# Editing a helical minibinder against a VapC45 PIN-like domain

Target, VapC45 PIN-like domain-containing protein: MSSPRNTASAKRKSKRSAERNSSAQKSSPPPEFLLDRCLGKGVAIGLAELGWIIHRITDHFPNDAQAITDEEWIDYGLCHGWIPLCKDSRIKSRPAERRPLVDHDAPLFYLDNQQLVITEMIARFHSAQAAIYRAIRRGGAAAYAVGPVGQRLRKTWP

Starting binder, 65 residues: QQMSGDDMLEAVVKAAKAAGLSKEDIKEVVLLALPVIGPEEERQLRRRRRLRRRRRHRRRRHRRR

Computed backbone of the complex, before any changes:
Amino acid sequence: MSSPRNTASAKRKSKRSAERNSSAQKSSPPPEFLLDRCLGKGVAIGLAELGWIIHRITDHFPNDAQAITDEEWIDYGLCHGWIPLCKDSRIKSRPAERRPLVDHDAPLFYLDNQQLVITEMIARFHSAQAAIYRAIRRGGAAAYAVGPVGQRLRKTWP
Amino acid sequence: QQMSGDDMLEAVVKAAKAAGLSKEDIKEVVLLALPVIGPEEERQLRRRRRLRRRRRHRRRRHRRR
Repeated sequence: MSSPRNTASAKRKSKRSAERNSSAQKSSPPPEFLLDRCLGKGVAIGLAELGWIIHRITDHFPNDAQAITDEEWIDYGLCHGWIPLCKDSRIKSRPAERRPLVDHDAPLFYLDNQQLVITEMIARFHSAQAAIYRAIRRGGAAAYAVGPVGQRLRKTWP
Repeated sequence: QQMSGDDMLEAVVKAAKAAGLSKEDIKEVVLLALPVIGPEEERQLRRRRRLRRRRRHRRRRHRRR
């Protein structure tokens, strides 16, 4: 009965439990993000320079990721622990794209305006960074609209 | 002559890196390019004038611990 599973198992479970059960949110690793192709290279560069950990789907799929569905790239990212950032709200009208969020119990963040220039897109995400990070730590399958600078993050699904 | 925001930001970041600017300097360049940054970030960029506020530590915040 003195098997080391108590030691090794407790250490691994303690890490995950502390991340979920305790208020030791300070010890959590920073979130990493996978960006929708439509957000573009400039958003990825800007956020990365501002200290975000950014991955682009065009780096992970052939043909500039043109053949990959939203369900596919979102699920791929969440399997790696990467939170999806999207340019628009199409996930709300396409239930199949919500499935990866449910499967991984994870949130998605999107812009509520399709006519933004690159610097406004960066400004919206970055000004909402603290709220985005809090929503990620909270967990739960959800879609959040990221509105104008100064506006609170809004859960729009479920 | 007009550049898209994507082209302008990428060009500015590339130029800053080629000039050997630090990560912190490049971050400030990006922040300066954003249309709506909180007033505190803009004051940060102007804080190079800290000669006026006594060249020692940022004494008020540093000392209020």

The site was mostly helical. One stretch of the target presented charged K41 and E49 alongside G42, I45 and L50, while another contributed I118, T119, I122 and A123. In the binder's first helix, E10 and K17 formed salt bridges with target K41 and E49, respectively. In its second helix, V30 lay against target E49 and L50, and L34 against target T119, I122 and A123.

All structures and effects on binding described here came from computation rather than experiment. Each variant was built from, and compared with, the best design so far, called the reference.

## I26R

I26R was predicted to strengthen binding. In the binder's second helix, isoleucine had rested against target E49 without complementing its charge. Arginine kept that contact and added a salt bridge, a likely source of the gain. Elsewhere, binder L9 and L31 reached target G42 and H126, respectively, while binder V36 left target V149. This variant became the reference.

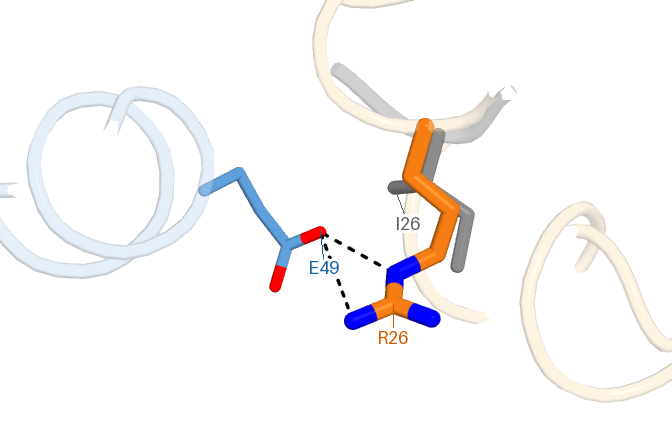
I26R beside target E49, with the old side chain in gray, the new one in orange and the target in blue. Throughout, dashed lines are the polar contacts of just the one model drawn; the text follows the consensus of the predictions, so the two can differ.

## G5R/E10Q/L31F

G5R/E10Q/L31F was expected to reduce affinity sharply. No reliable binding pose emerged, so only the old contacts offered clues. Glutamine could not preserve binder E10's salt bridge to target K41. The other edits added bulk near target I118 (G5R) and target L50 and H126 (L31F), and any of them could have contributed.

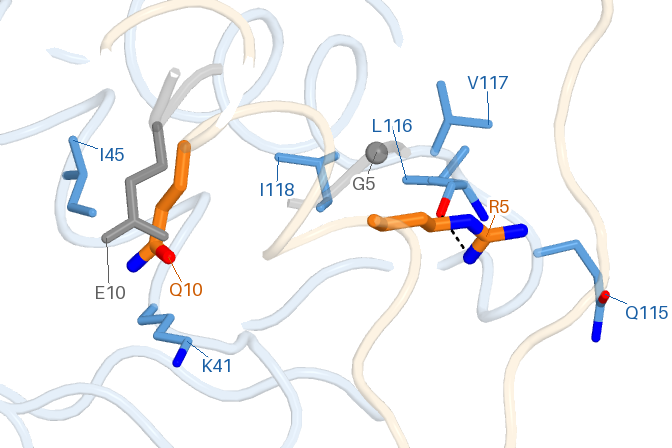
E10Q and G5R with nearby target residues, including K41, I45 and I118.

## L9I/K27A/R54A

The L9I/K27A/R54A variant was predicted to bind better. In the first helix, binder L9 had touched target G42; in a shifted pose, isoleucine also reached target T119 and I122. Its branching nearer the backbone may have suited that surface, although the edit was not tested alone. Binder A27 retained lysine's contact with target L50 while removing a charge beside it, and position 54 made no lasting contact before or after. All three edits were carried forward.

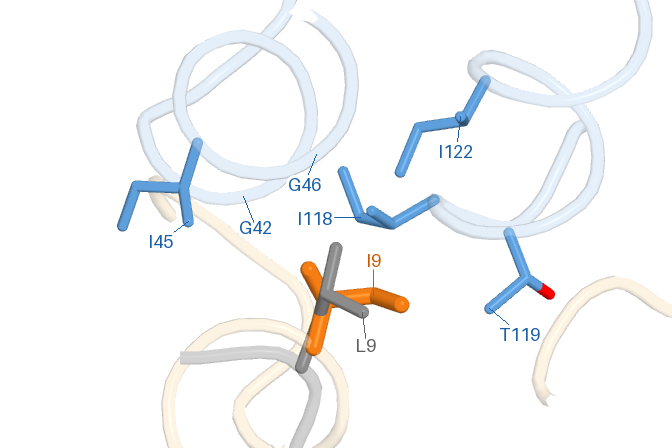
L9I among target residues including G42, T119 and I122.

## Q2S/I9S/A27N

Q2S/I9S/A27N was predicted to be very harmful, and the binder could not be placed with confidence. Small, polar serine probably could not replace binder I9 against target G42, T119 and I122, while A27N put a polar group where alanine had met target L50. Binder Q2 had been free of stable contacts.

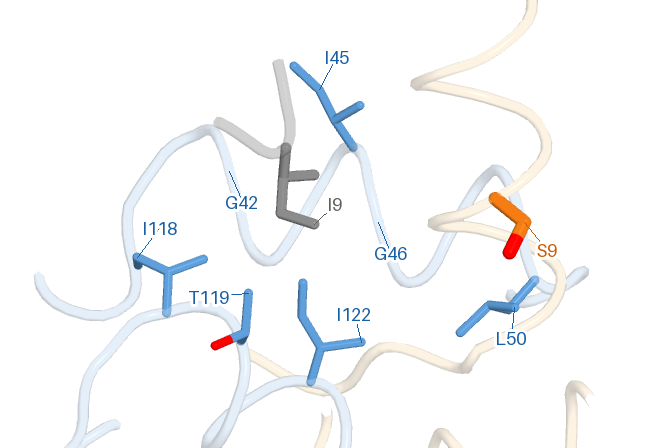
I9S laid onto the reference pose, near target G42, T119 and I122.

## L34N/P35L/I37V

A large loss of affinity was expected from L34N/P35L/I37V. In the second helix, N34 kept target T119 but lost leucine's hydrophobic contacts with target I122 and A123, a plausible cost. Binder L35 lost proline's contacts with target T119 and E120. The pose shifted, bringing binder V37 to target T119 and binder D6 and D7 to target K41, but these gains did not compensate.

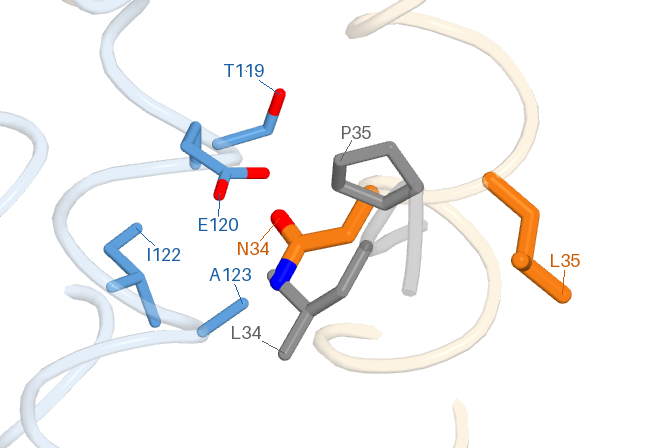
L34N and P35L beside target T119, E120, I122 and A123.

## Q2N

Q2N was predicted to be harmless, though no improvement. Neither amide side chain engaged the target steadily from the binder's N-terminal loop, and the edit was not kept.

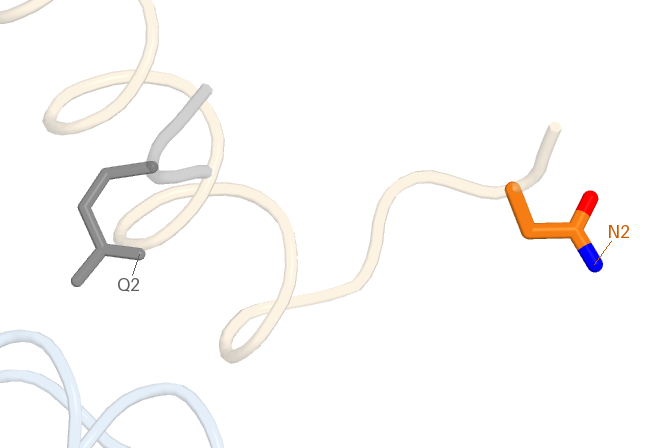
Q2N, with the old binder laid onto the new pose and no target residue close enough to draw.

## R63L

R63L was expected to leave affinity about the same. Near the binder's C terminus, neither arginine nor leucine had a steady target partner, which probably explains why losing the charge mattered little. The reference stayed.

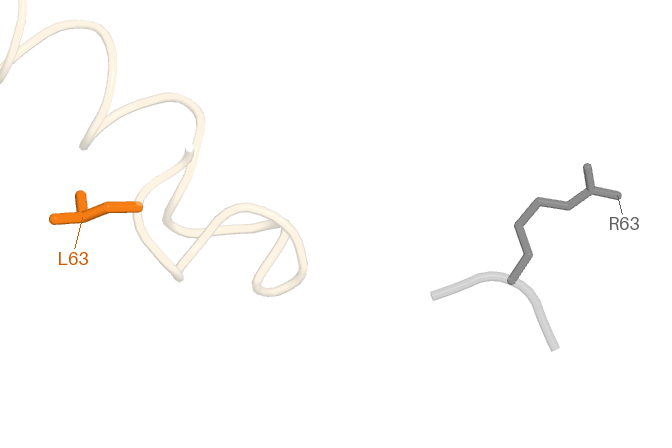
R63L, with the old binder superimposed on the new pose and no target residue nearby.

## E10I/R26G/A27P

E10I/R26G/A27P was predicted to weaken binding greatly, leaving no dependable pose. The edits removed the side chains through which binder positions 10 and 26 formed salt bridges to target K41 and E49. Adjacent glycine and proline may also have destabilized the second helix.

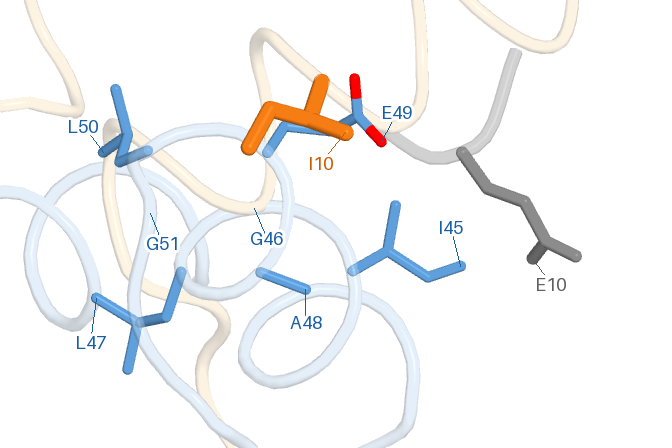
E10I laid onto the reference pose, with target residues including I45 and E49.

## S4G

With S4G, predicted binding was essentially unchanged. This binder loop position had no persistent target contact in either form. The pose shifted and binder K23 lost its contact with target E49 at little apparent cost. The edit was not retained.

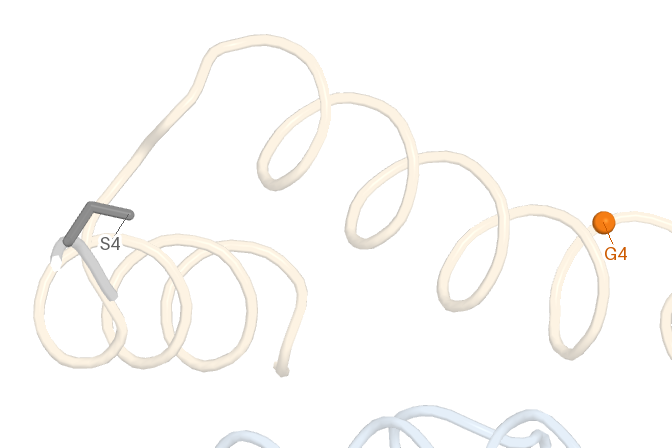
S4G, with the old binder laid onto the new pose and no target residue within drawing range.

## V30Y/P35S

The V30Y/P35S variant was predicted to bind far worse, and its placement was uncertain. Tyrosine may have been too large for the space binder V30 occupied against target E49 and L50. Serine also replaced a proline that had touched target T119 and E120, so the effects could not be separated.

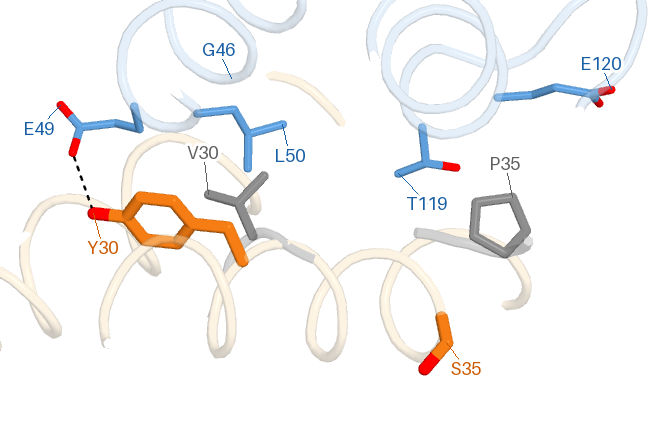
V30Y and P35S with target G46, E49, L50, T119 and E120.

## I9M/V30D/A33G

I9M/V30D/A33G was expected to reduce affinity severely. Without a trustworthy pose, one possible cause was binder D30, whose negative charge would suit neither acidic E49 nor hydrophobic L50 on the target. I9M also changed the shape facing target I122, and A33G may have loosened the second helix.

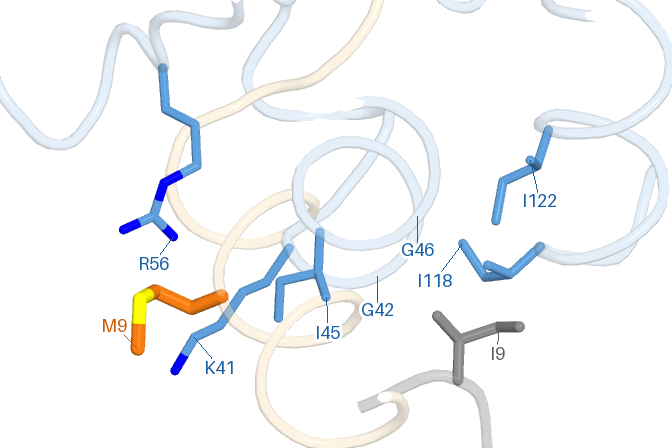
I9M laid onto the reference pose, near target G42, I45, I118 and I122.

## G5T/R26N/A27Y

Much weaker binding was predicted for G5T/R26N/A27Y, with no convincing arrangement of the complex. Short, neutral asparagine could not reproduce binder R26's salt bridge to target E49. Larger residues at binder positions 5 and 27 may also have crowded target I118 and L50.

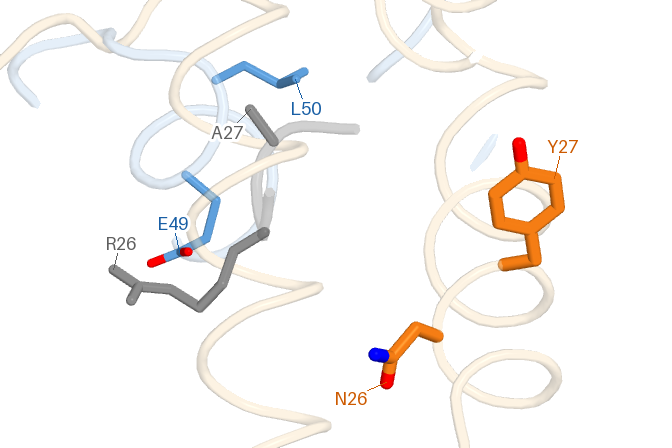
R26N and A27Y laid onto the reference pose, beside target E49 and L50.

## I9L/R26I/A27K

I9L/R26I/A27K, which restored three starting residues, was predicted to be strongly harmful. Binder L9 kept target G42 but lost T119 and I122. Binder I26 touched target E49 without a salt bridge, and binder K27 still met target L50. Binder K23 also lost its contact with target E49 and its hydrogen bond to the target A48 backbone. Since R54A remained, that edit seemed unlikely to explain the earlier gain.

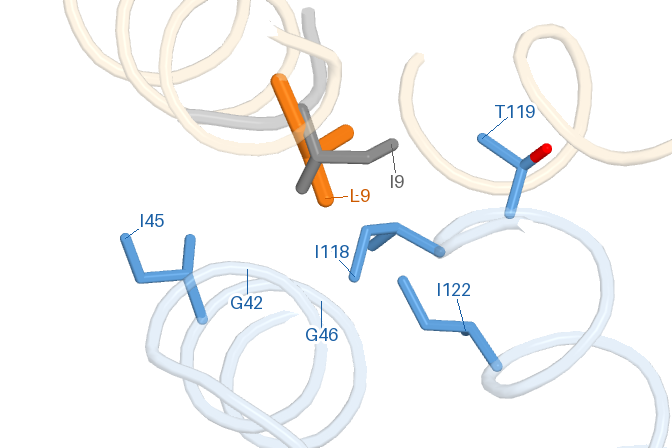
I9L facing target residues including G42, T119 and I122.

## S4T/I9R

S4T/I9R was predicted to weaken binding substantially and gave no reliable pose. Binder S4 had lacked a steady target partner, so arginine was the likelier cause: it placed a long, charged side chain where binder I9 had fitted against target G42, T119 and I122.

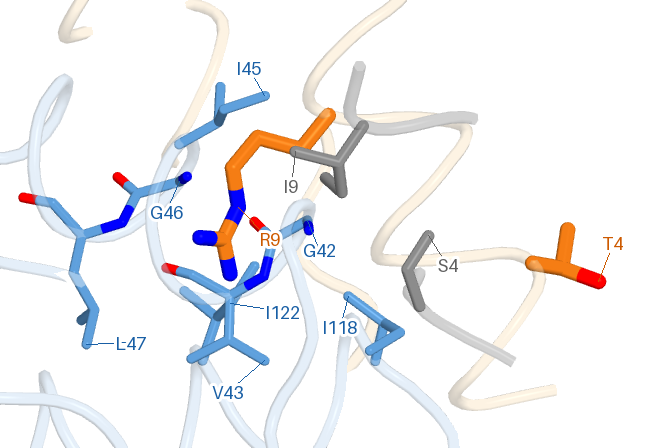
I9R and S4T laid onto the reference pose, with target residues including G42, I45 and I122.

## V13L/K23Y/P35V

The V13L/K23Y/P35V variant was predicted to bind much worse. Binder L13 kept valine's contacts with target I45 and E49, but binder Y23 and V35 both disengaged, sacrificing lysine's hydrogen bond to target A48. In the shifted pose, binder I9 also lost target I122. These losses may have outweighed new contacts from binder I37 to target T119 and from binder E41 to target V117 and I118.

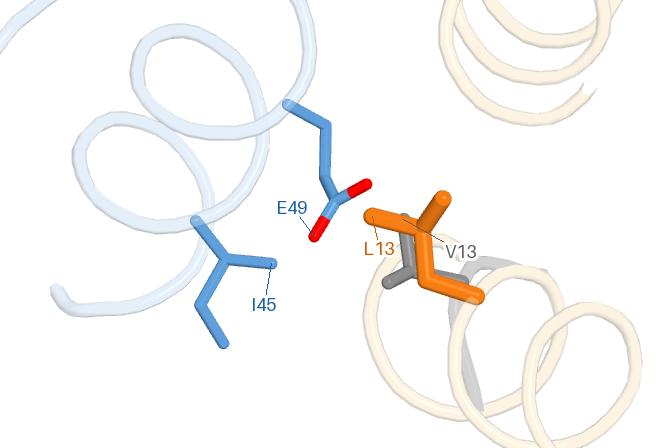
V13L against target I45 and E49.

## Q1N/I9L/K23Q

Q1N/I9L/K23Q was expected to reduce affinity. Binder position 1 remained unengaged, and binder Q23 preserved the hydrogen bond to target A48 while losing target E49. Binder L9 again missed target T119 and I122. Because the S4G variant had shed the same E49 contact harmlessly, I9L was the more plausible cause.

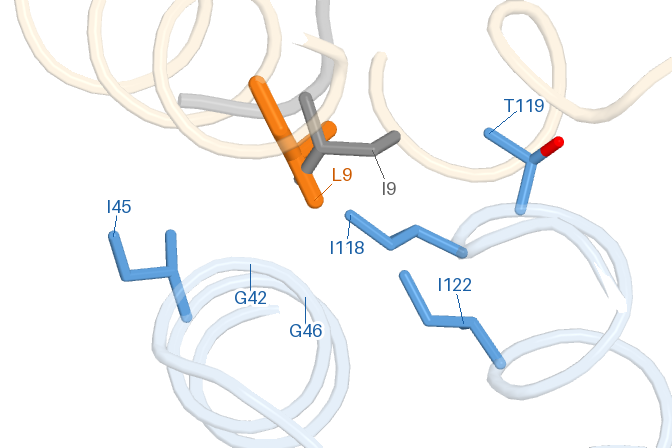
I9L with target G42, I45, G46, I118, T119 and I122.

## V36L/I37L

V36L/I37L was predicted to be neither helpful nor harmful. In the second helix, position 36 traded target V149 for target A123 and H126, while position 37 lost a marginal contact with target V149. The exchanges may have balanced out, and the reference was unchanged.

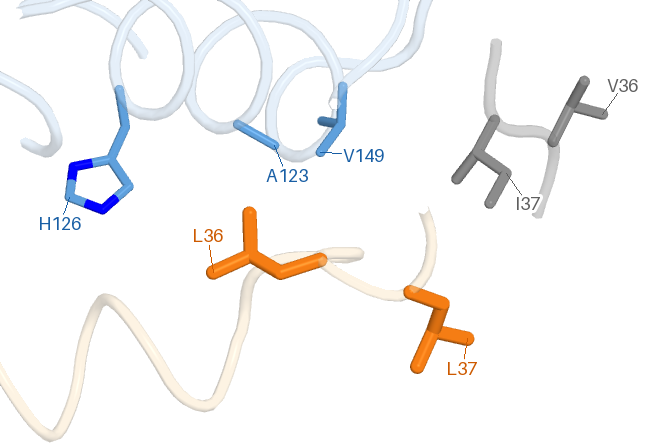
V36L and I37L near target A123, H126 and V149, with the old binder laid onto the new pose.

## P39K/E42L

P39K/E42L was expected to enhance affinity greatly. Neither second-helix position had contacted the target steadily, but binder L42 now met target V117 in a hydrophobic pairing. Binder K39 remained unengaged, although replacing proline may have made the helix more regular.

The pose shifted: binder D6 touched target K41, binder D7 formed a salt bridge with it, and binder I37 reached target T119. Binder I9 lost target T119, and binder P35 lost target T119 and E120. Similar gains had not rescued L34N/P35L/I37V, suggesting that the V117 contact or the helix change mattered, but neither edit was isolated. Both were kept.

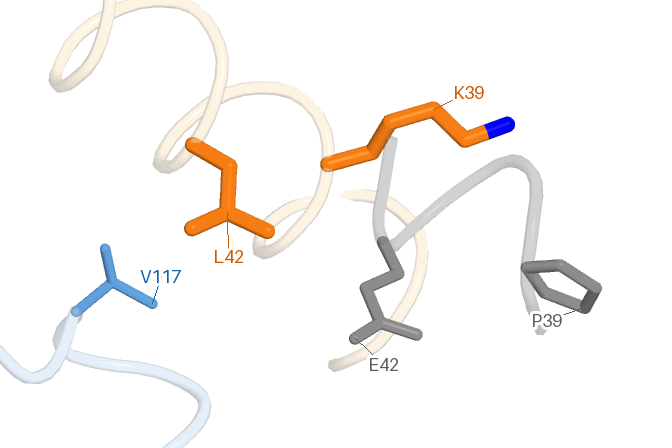
E42L and P39K with target V117, the old binder laid onto the new pose.

## The final design

The best design carried L9I/I26R/K27A/P39K/E42L/R54A. It was predicted to bind far better than the start, through a confidently modelled interface.

Final binder: QQMSGDDMIEAVVKAAKAAGLSKEDRAEVVLLALPVIGKEELRQLRRRRRLRRARRHRRRRHRRR

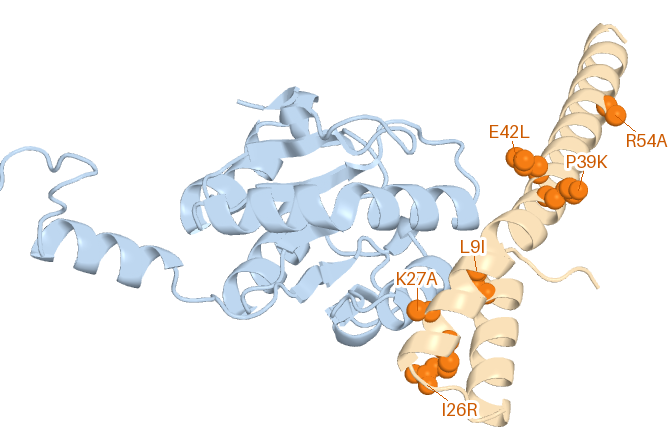
The final complex, with the target in pale blue, the binder in pale orange and side chains that differ from the start as orange spheres.

## What this target wants from a binder

The predictions favored complementary charges around a closely fitted nonpolar center. Acidic binder D7 and E10 paired with target K41, and basic binder K17 and R26 with target E49. Binder D6, K23 and E41 added hydrogen bonds to the target backbone.

In the center, the favored binder had isoleucine at 9 and leucine at 34 against target I122, valine at 13 against target I45, and compact residues at 27 and 30 against target L50. Leucine at binder 42, introduced together with lysine in place of P39, extended the interface to target V117.

The predictions disfavored variants with polar or charged residues at binder 9, 30 or 34, aromatic bulk at 27 or 30, or lost charges at 10 or 26. Those warnings came from combined edits, so each is an inference. Single edits away from the interface, at binder 2, 4 and 63, made little predicted difference.